# Minibinder variants against a bacterial RNase H type-1 domain-containing protein

The binder covers an exposed β-strand and parts of the neighbouring helices on its target, a bacterial RNase H type-1 domain-containing protein. The strand offers backbone hydrogen-bonding groups and a mixture of hydrophobic and charged side chains. All structures and binding outcomes here are computed predictions, not assay measurements.

Target sequence: MKQGSLFGGAQGGSARAYVDGGSRGNPGPAGYGVRIEQEDGTVVELKEALGLTTNNVAEYSGLIAALRWAAANRISTLHVRADSELLVKQMRGEYRVKSPGLQPLHEQARALARQIGDVRFEHVRREFNKDADRLANEAMDEAAAG

Starting binder, 64 residues: DLLRRILEAIYQALVSVLGPDPRKFEGVVIKAVKVRVDRDGNIYVLLQFRRRGITYTVKQRLPN

The predicted pose of the binder on its target:
Amino acid sequence: MKQGSLFGGAQGGSARAYVDGGSRGNPGPAGYGVRIEQEDGTVVELKEALGLTTNNVAEYSGLIAALRWAAANRISTLHVRADSELLVKQMRGEYRVKSPGLQPLHEQARALARQIGDVRFEHVRREFNKDADRLANEAMDEAAAG
Amino acid sequence: DLLRRILEAIYQALVSVLGPDPRKFEGVVIKAVKVRVDRDGNIYVLLQFRRRGITYTVKQRLPN
Repeated sequence: MKQGSLFGGAQGGSARAYVDGGSRGNPGPAGYGVRIEQEDGTVVELKEALGLTTNNVAEYSGLIAALRWAAANRISTLHVRADSELLVKQMRGEYRVKSPGLQPLHEQARALARQIGDVRFEHVRREFNKDADRLANEAMDEAAAG
Repeated sequence: DLLRRILEAIYQALVSVLGPDPRKFEGVVIKAVKVRVDRDGNIYVLLQFRRRGITYTVKQRLPN
């Protein structure tokens, strides 16, 4: 028996989130960018300068921002696209997260994904992730200036 | 009237990110509001705002 309206939660539509993050140096001034496209044509873009950290932390920070947005907006199906094959494989359970610096972020991301319920991860090539890349670079530049 | 529609679009954009609780609008700094028309004639508001270190840009269709 599939659970439906018995639990009272309103189901939002679906959304697609493009995620990127990086740093100038590793570690170095870092930031992430997220572009979210919703079924109704609404687009939300997020970016945040992160100070000094690593590429992988920045990428996970962007993923967590996208997941927090989806949870807060009660999105029922979230399609996450990232150009980090490692992040996608780790979130799919195909690669183990061994780094102590990433394990807490990975656990936070998995908890948010369970809260949302239907989160799907897809690796995409950089040319299909251009807006998230631009936002991440803007955030890295902001971090470097500060 | 156009002003009312723009103001309502700004409110809807904030709600779409932060939810409807007005207490969550504390600390919001509006960075830019732009009105755009796409090639199909649809009118959108682009709202850029910052809250708690995150910069948001929301493209919101203009309500009737």

The binder's third strand runs alongside the target strand, with backbone hydrogen bonds from binder Thr55, Thr57 and Lys59 to target Lys47, Glu45 and Val43, respectively. Binder Ile54, Tyr56 and Val58 lay their side chains against the same stretch, while the first helix and second strand add flanking contacts. Each mutant is made from the working design, the best so far, which is initially the starting binder.

## 1. Val17 to Ile and Thr57 to Met

Changing Val17 to Ile and Thr57 to Met in the binder is expected to lower affinity for the target. In the first helix, Val17 rests against target Val44, whereas Ile only grazes Val44 and Trp69. Met57 keeps the third strand's backbone bond to target Glu45, but the binder shifts position. Neither change can be blamed alone, and both are dropped.

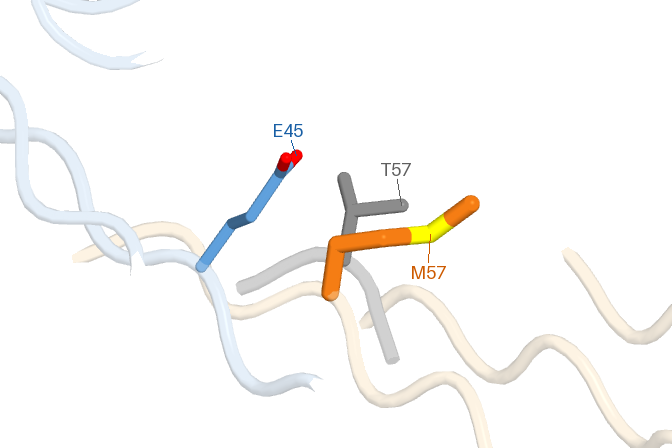
Thr57 to Met beside target Glu45, with the old side chain gray, the new one orange and the target blue. The close-ups each come from a single predicted structure, whose polar contacts are dashed; some don't hold up in repeat predictions, and the text doesn't count them.

## 2. Arg52 to Glu

In predicted binding, Arg52 to Glu leaves the binder on par with the working design. This loop residue only brushes target Glu48 in either form, which may be why reversing its charge matters little. Arg52 stays.

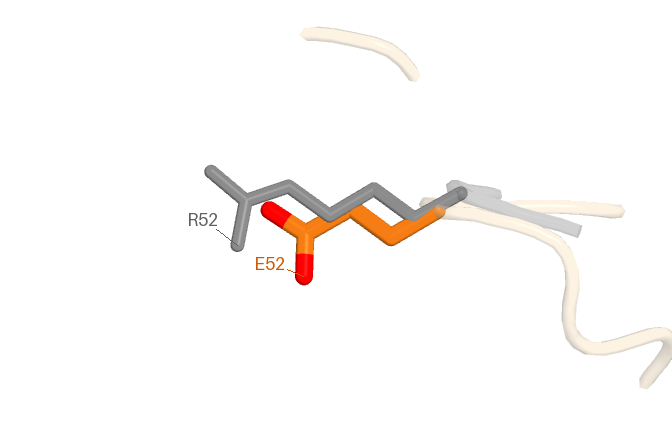
Arg52 to Glu, with no target residue close enough to draw.

## 3. Ile54 to Trp

Of the working design and the Ile54 to Trp mutant, the better predicted binder is the working design, by far. Ile54, in the third strand, sits against target Leu46 and Glu48; with Trp, the binder cannot be placed reliably on the target. The indole ring is probably a poor fit where a compact aliphatic group lay. Ile54 stays.

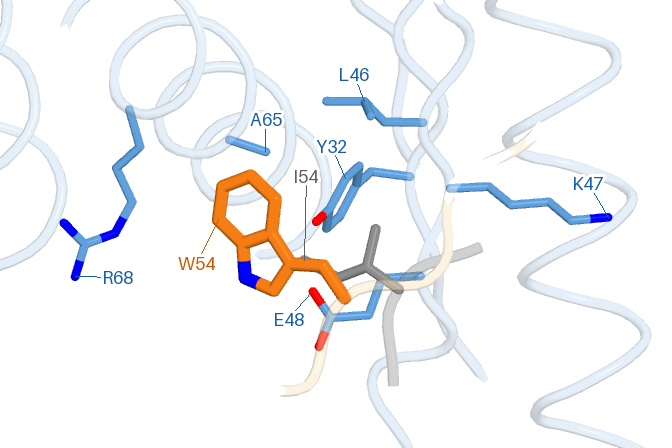
Ile54 to Trp among target Tyr32, Leu46, Lys47, Glu48, Ala65 and Arg68.

## 4. Ser16 to Ala

Ser16 is changed to Ala, and predicted binding improves. The backbone hydrogen bond from this first-helix position moves from target Asn73 to Trp69. Alanine favors helices and may help this one settle against the target. The gain comes even though binder Lys59 now approaches the similarly charged target Arg35. Ala16 is carried forward.

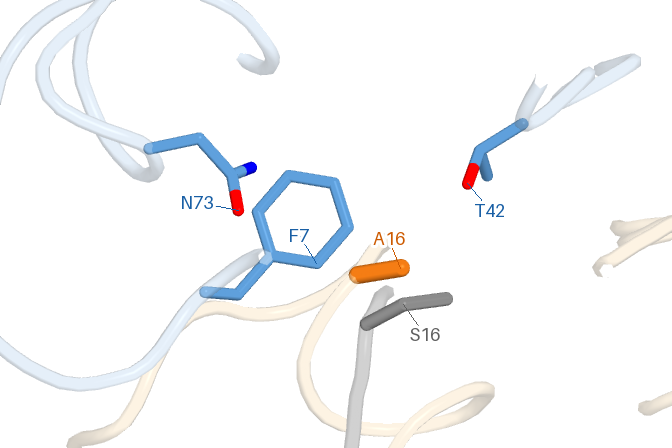
Ser16 to Ala near target Phe7, Thr42 and Asn73.

## 5. Tyr56 to Glu

Computed affinity after Tyr56 to Glu stands below that of the working design. The third-strand tyrosine lies against target Leu46. Glu reaches both Val44 and Leu46, but a carboxylate is probably a poor partner for these hydrophobic residues.

The binder shifts, losing the Ala16 bond to target Trp69, the Val17 contact with target Val44 and the Ile54 contact with target Leu46. A new salt bridge from binder Lys59 to target Glu45 apparently fails to compensate. Tyr56 stays.

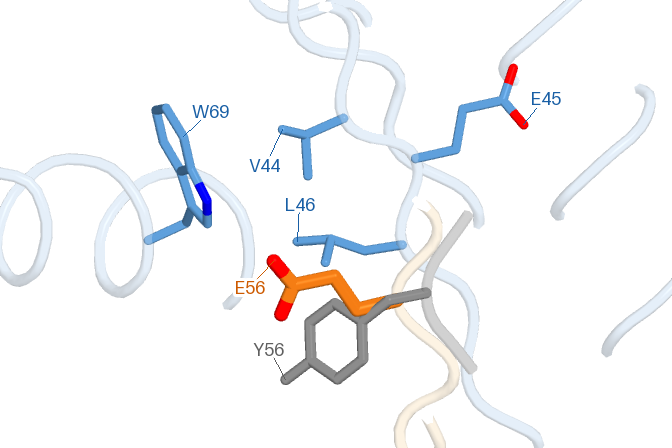
Tyr56 to Glu beside target Val44, Glu45, Leu46 and Trp69.

## 6. Gln60 to Tyr

The Gln60 to Tyr mutant's modelled affinity is higher than the working design's. Both side chains lean on target Thr42 from the third strand. The ring may cover that residue more effectively, though the unchanged contact does not establish a reason. Tyr60 is carried forward.

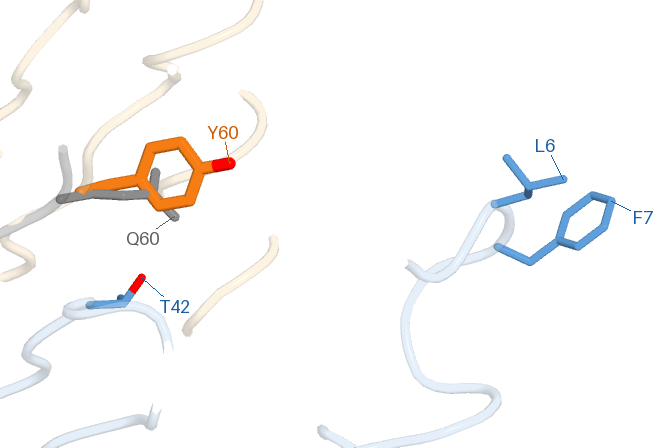
Gln60 to Tyr near target Leu6, Phe7 and Thr42.

## 7. Tyr60 to Arg

Changing Tyr60 to Arg is expected to leave affinity about the same. Arg maintains the contact with target Thr42, adds a hydrogen bond to it and forms a salt bridge with target Asp40. These polar interactions may simply replace what the ring supplies. Tyr60 stays.

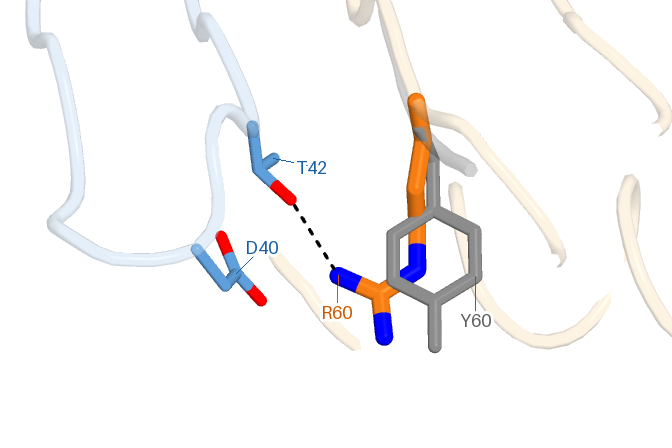
Tyr60 to Arg beside target Asp40 and Thr42.

## 8. Thr57 to Asn

In predicted binding, Thr57 to Asn makes the binder far inferior to the working design. Asn keeps the backbone bond to target Glu45 and adds another hydrogen bond to it, so the contacts do not explain the loss. One possibility is that β-branched threonine holds the strand in shape better. Thr57 stays.

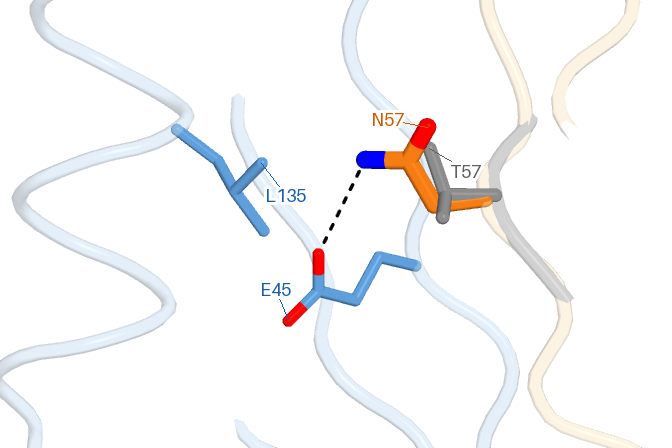
Thr57 to Asn near target Glu45 and Leu135.

## 9. Ile54 to His

Between the working design and the Ile54 to His mutant, the prediction strongly favors the working design. His trades close packing with target Leu46 and Glu48 for a hydrogen bond to Glu48. The binder moves, and its Arg50 loses a salt bridge to target Glu142. A polar ring seems unable to replace the aliphatic fit, and Ile54 stays.

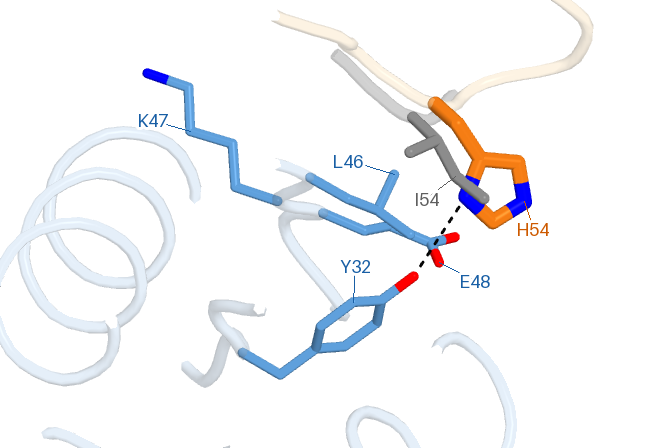
Ile54 to His among target Tyr32, Leu46, Lys47 and Glu48.

## 10. Thr55 to Met

Thr55 is changed to Met, with no net effect on predicted binding. Both residues lie against target Lys47 and pair with its backbone. That main-chain bond needs no side-chain hydroxyl, which may explain the tolerance. Thr55 stays.

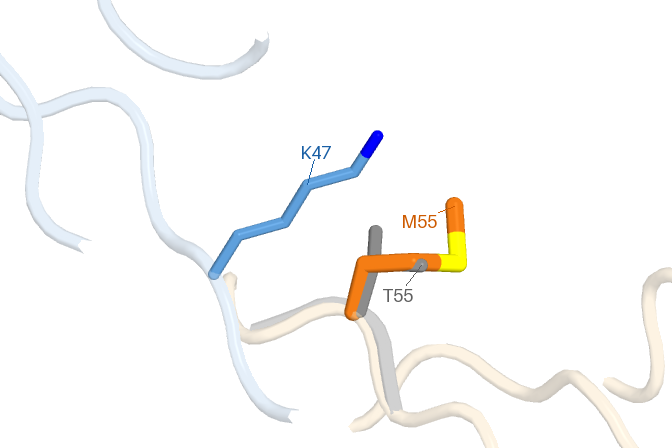
Thr55 to Met beside target Lys47.

## 11. Lys59 to Trp

Computed affinity after Lys59 to Trp stands level with that of the working design. Trp preserves the backbone bond and side-chain contact with target Val43 and extends to Glu45, while binder Val58 settles against target Val44. The extra contact brings no evident benefit, and Lys59 stays.

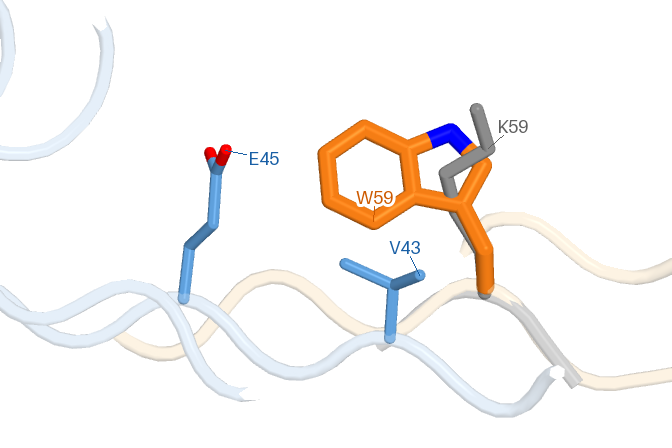
Lys59 to Trp beside target Val43 and Glu45.

## 12. Val17 to Gly and Thr55 to Ser

With Val17 to Gly and Thr55 to Ser, modelled affinity is higher than the working design's. Val17 rests on target Val44 and makes a backbone hydrogen bond to target Asn73; Gly only skims those residues and Trp69. Ser55 preserves both interactions with target Lys47, and binder Val58 gains contact with target Val44.

Removing bulk from the helix may let the strand sit closer, but neither change is tested alone. Both are carried forward.

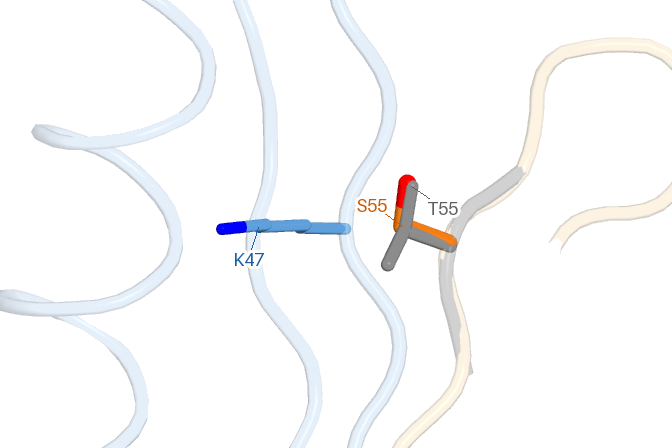
Thr55 to Ser beside target Lys47.

## 13. Gly19 to Phe and Ile54 to Tyr

Changing Gly19 to Phe and Ile54 to Tyr is expected to lower affinity sharply. Beforehand, loop residue Gly19 lightly touches target Ala72 and Asn73, and Ile54 fits against target Leu46 and Glu48. Afterwards, no dependable binding arrangement emerges. The other rings tried at position 54 cast suspicion on Tyr, although Phe19 may contribute. Both changes are dropped.

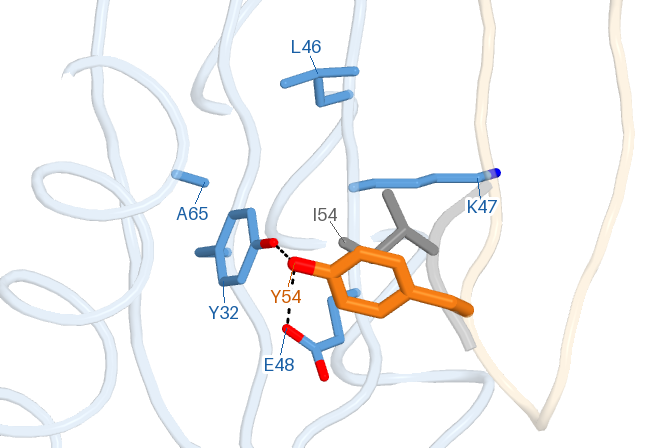
Ile54 to Tyr among target Tyr32, Leu46, Lys47, Glu48 and Ala65.

## 14. Ala32 to Glu

In predicted binding, Ala32 to Glu puts the binder on par with the working design. Neither residue makes lasting contact with the target from this first-strand position, so the added charge probably stays clear of the interface. Ala32 stays.

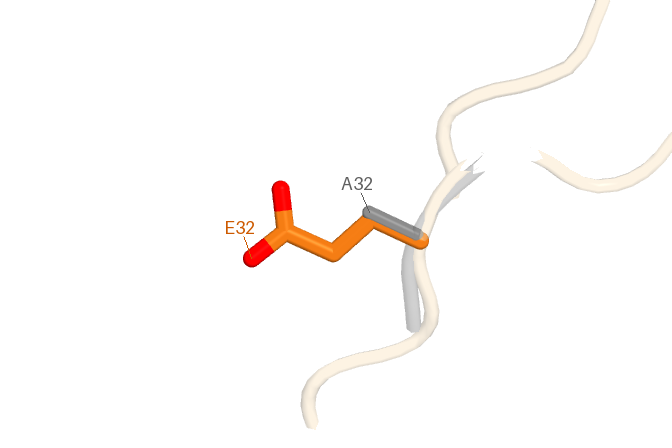
Ala32 to Glu, with no target residue close enough to draw.

## 15. Phe25 to Tyr

Of the working design and the Phe25 to Tyr mutant, neither is predicted to bind better. This loop position has no persistent target contact before or after, so the added hydroxyl appears to find no partner there. Phe25 stays.

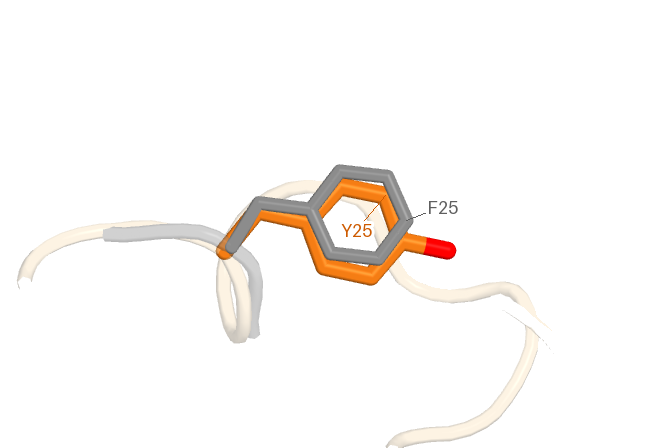
Phe25 to Tyr, with no target residue near enough to show.

## 16. Val58 to Phe

Val58 is changed to Phe, and predicted binding is severely impaired. Both side chains meet target Val44, and binder Ala16 gains a backbone hydrogen bond to target Asn73, so the contacts leave the loss unexplained. The larger ring may crowd the paired strands. Val58 stays.

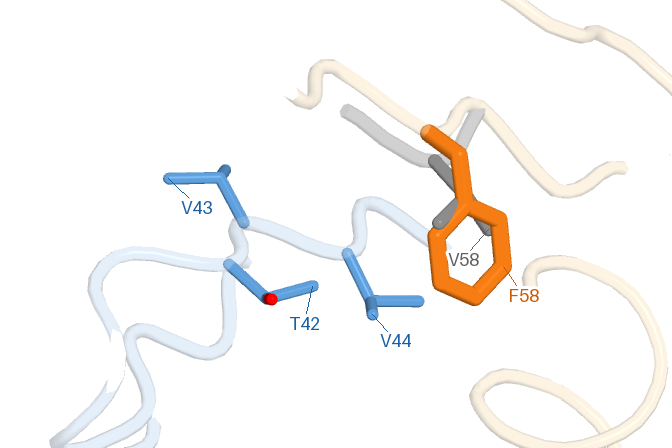
Val58 to Phe beside target Thr42, Val43 and Val44.

## 17. Ser55 to Asp

Computed affinity after Ser55 to Asp stands level with that of the working design. Asp retains the backbone bond and side-chain contact with target Lys47 but brings its negative charge near target Glu142. Attraction to the lysine may offset that repulsion. Ser55 stays.

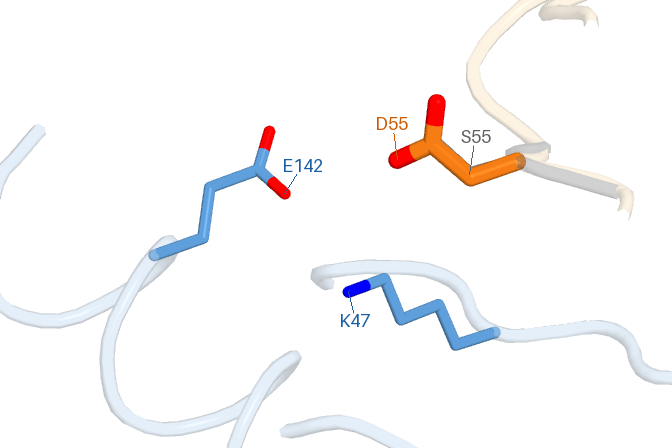
Ser55 to Asp near target Lys47 and Glu142.

## 18. Arg50 to Asn

The Arg50 to Asn mutant's modelled affinity is about the same as the working design's. The salt bridge from the binder's second strand to target Glu142 disappears, and Asn finds no stable replacement. The bridge probably contributes little, as is common when water competes for charged groups. Arg50 stays.

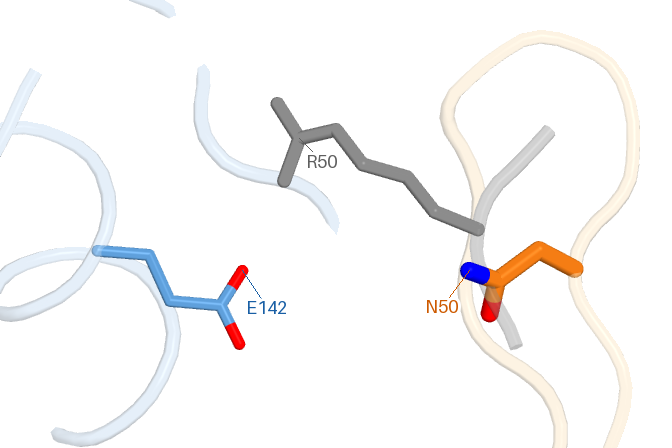
Arg50 to Asn near target Glu142.

## 19. Lys59 to Tyr

Changing Lys59 to Tyr is expected to leave affinity intact. The backbone bond to target Val43 persists, and the ring adds contact with that valine. As with Trp here, the backbone pairing seems to matter more than the side chain. Lys59 stays.

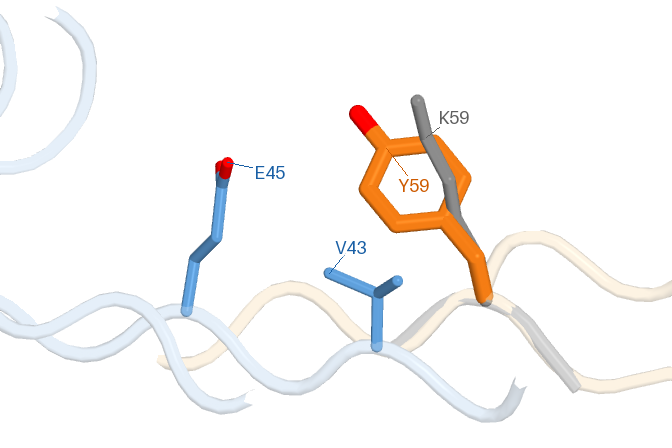
Lys59 to Tyr beside target Val43 and Glu45.

## The final design and what the target favors

The best design overall is mutant 12, which differs from the start by Ser16 to Ala, Val17 to Gly, Thr55 to Ser and Gln60 to Tyr. It is predicted to bind far better than the starting binder, with a confidently modelled interface.

Final sequence: DLLRRILEAIYQALVAGLGPDPRKFEGVVIKAVKVRVDRDGNIYVLLQFRRRGISYTVKYRLPN

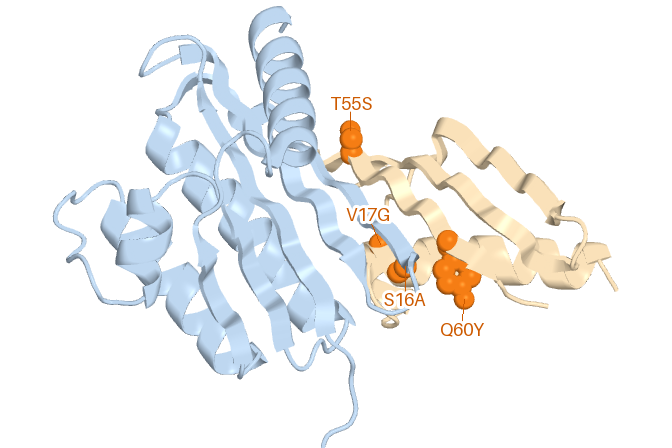
The final complex, with the target pale blue, the binder pale orange and the side chains that differ from the start as orange spheres.

The predictions favor a binder strand whose positions 55, 57 and 59 pair with the backbone of target Lys47, Glu45 and Val43. Positions 55 and 59 accept varied side chains, whereas 57 does best with threonine among those tried. Binder Ile54, Tyr56 and Val58 appear to carry the hydrophobic contact over target Leu46 and Val44, with compact aliphatic residues favored at 54 and 58 and an aromatic ring at 56. At binder position 60, Tyr or Arg suits target Thr42.

In the binder's first helix, the predictions favor small residues: Ala16, and Gly17 when accompanied by Ser55. The changes tried at 25, 32, 50 and 52 make little difference. The predictions argue against rings at 54 or 58, Glu at 56 and Asn at 57, even where these bring a new hydrogen bond or salt bridge.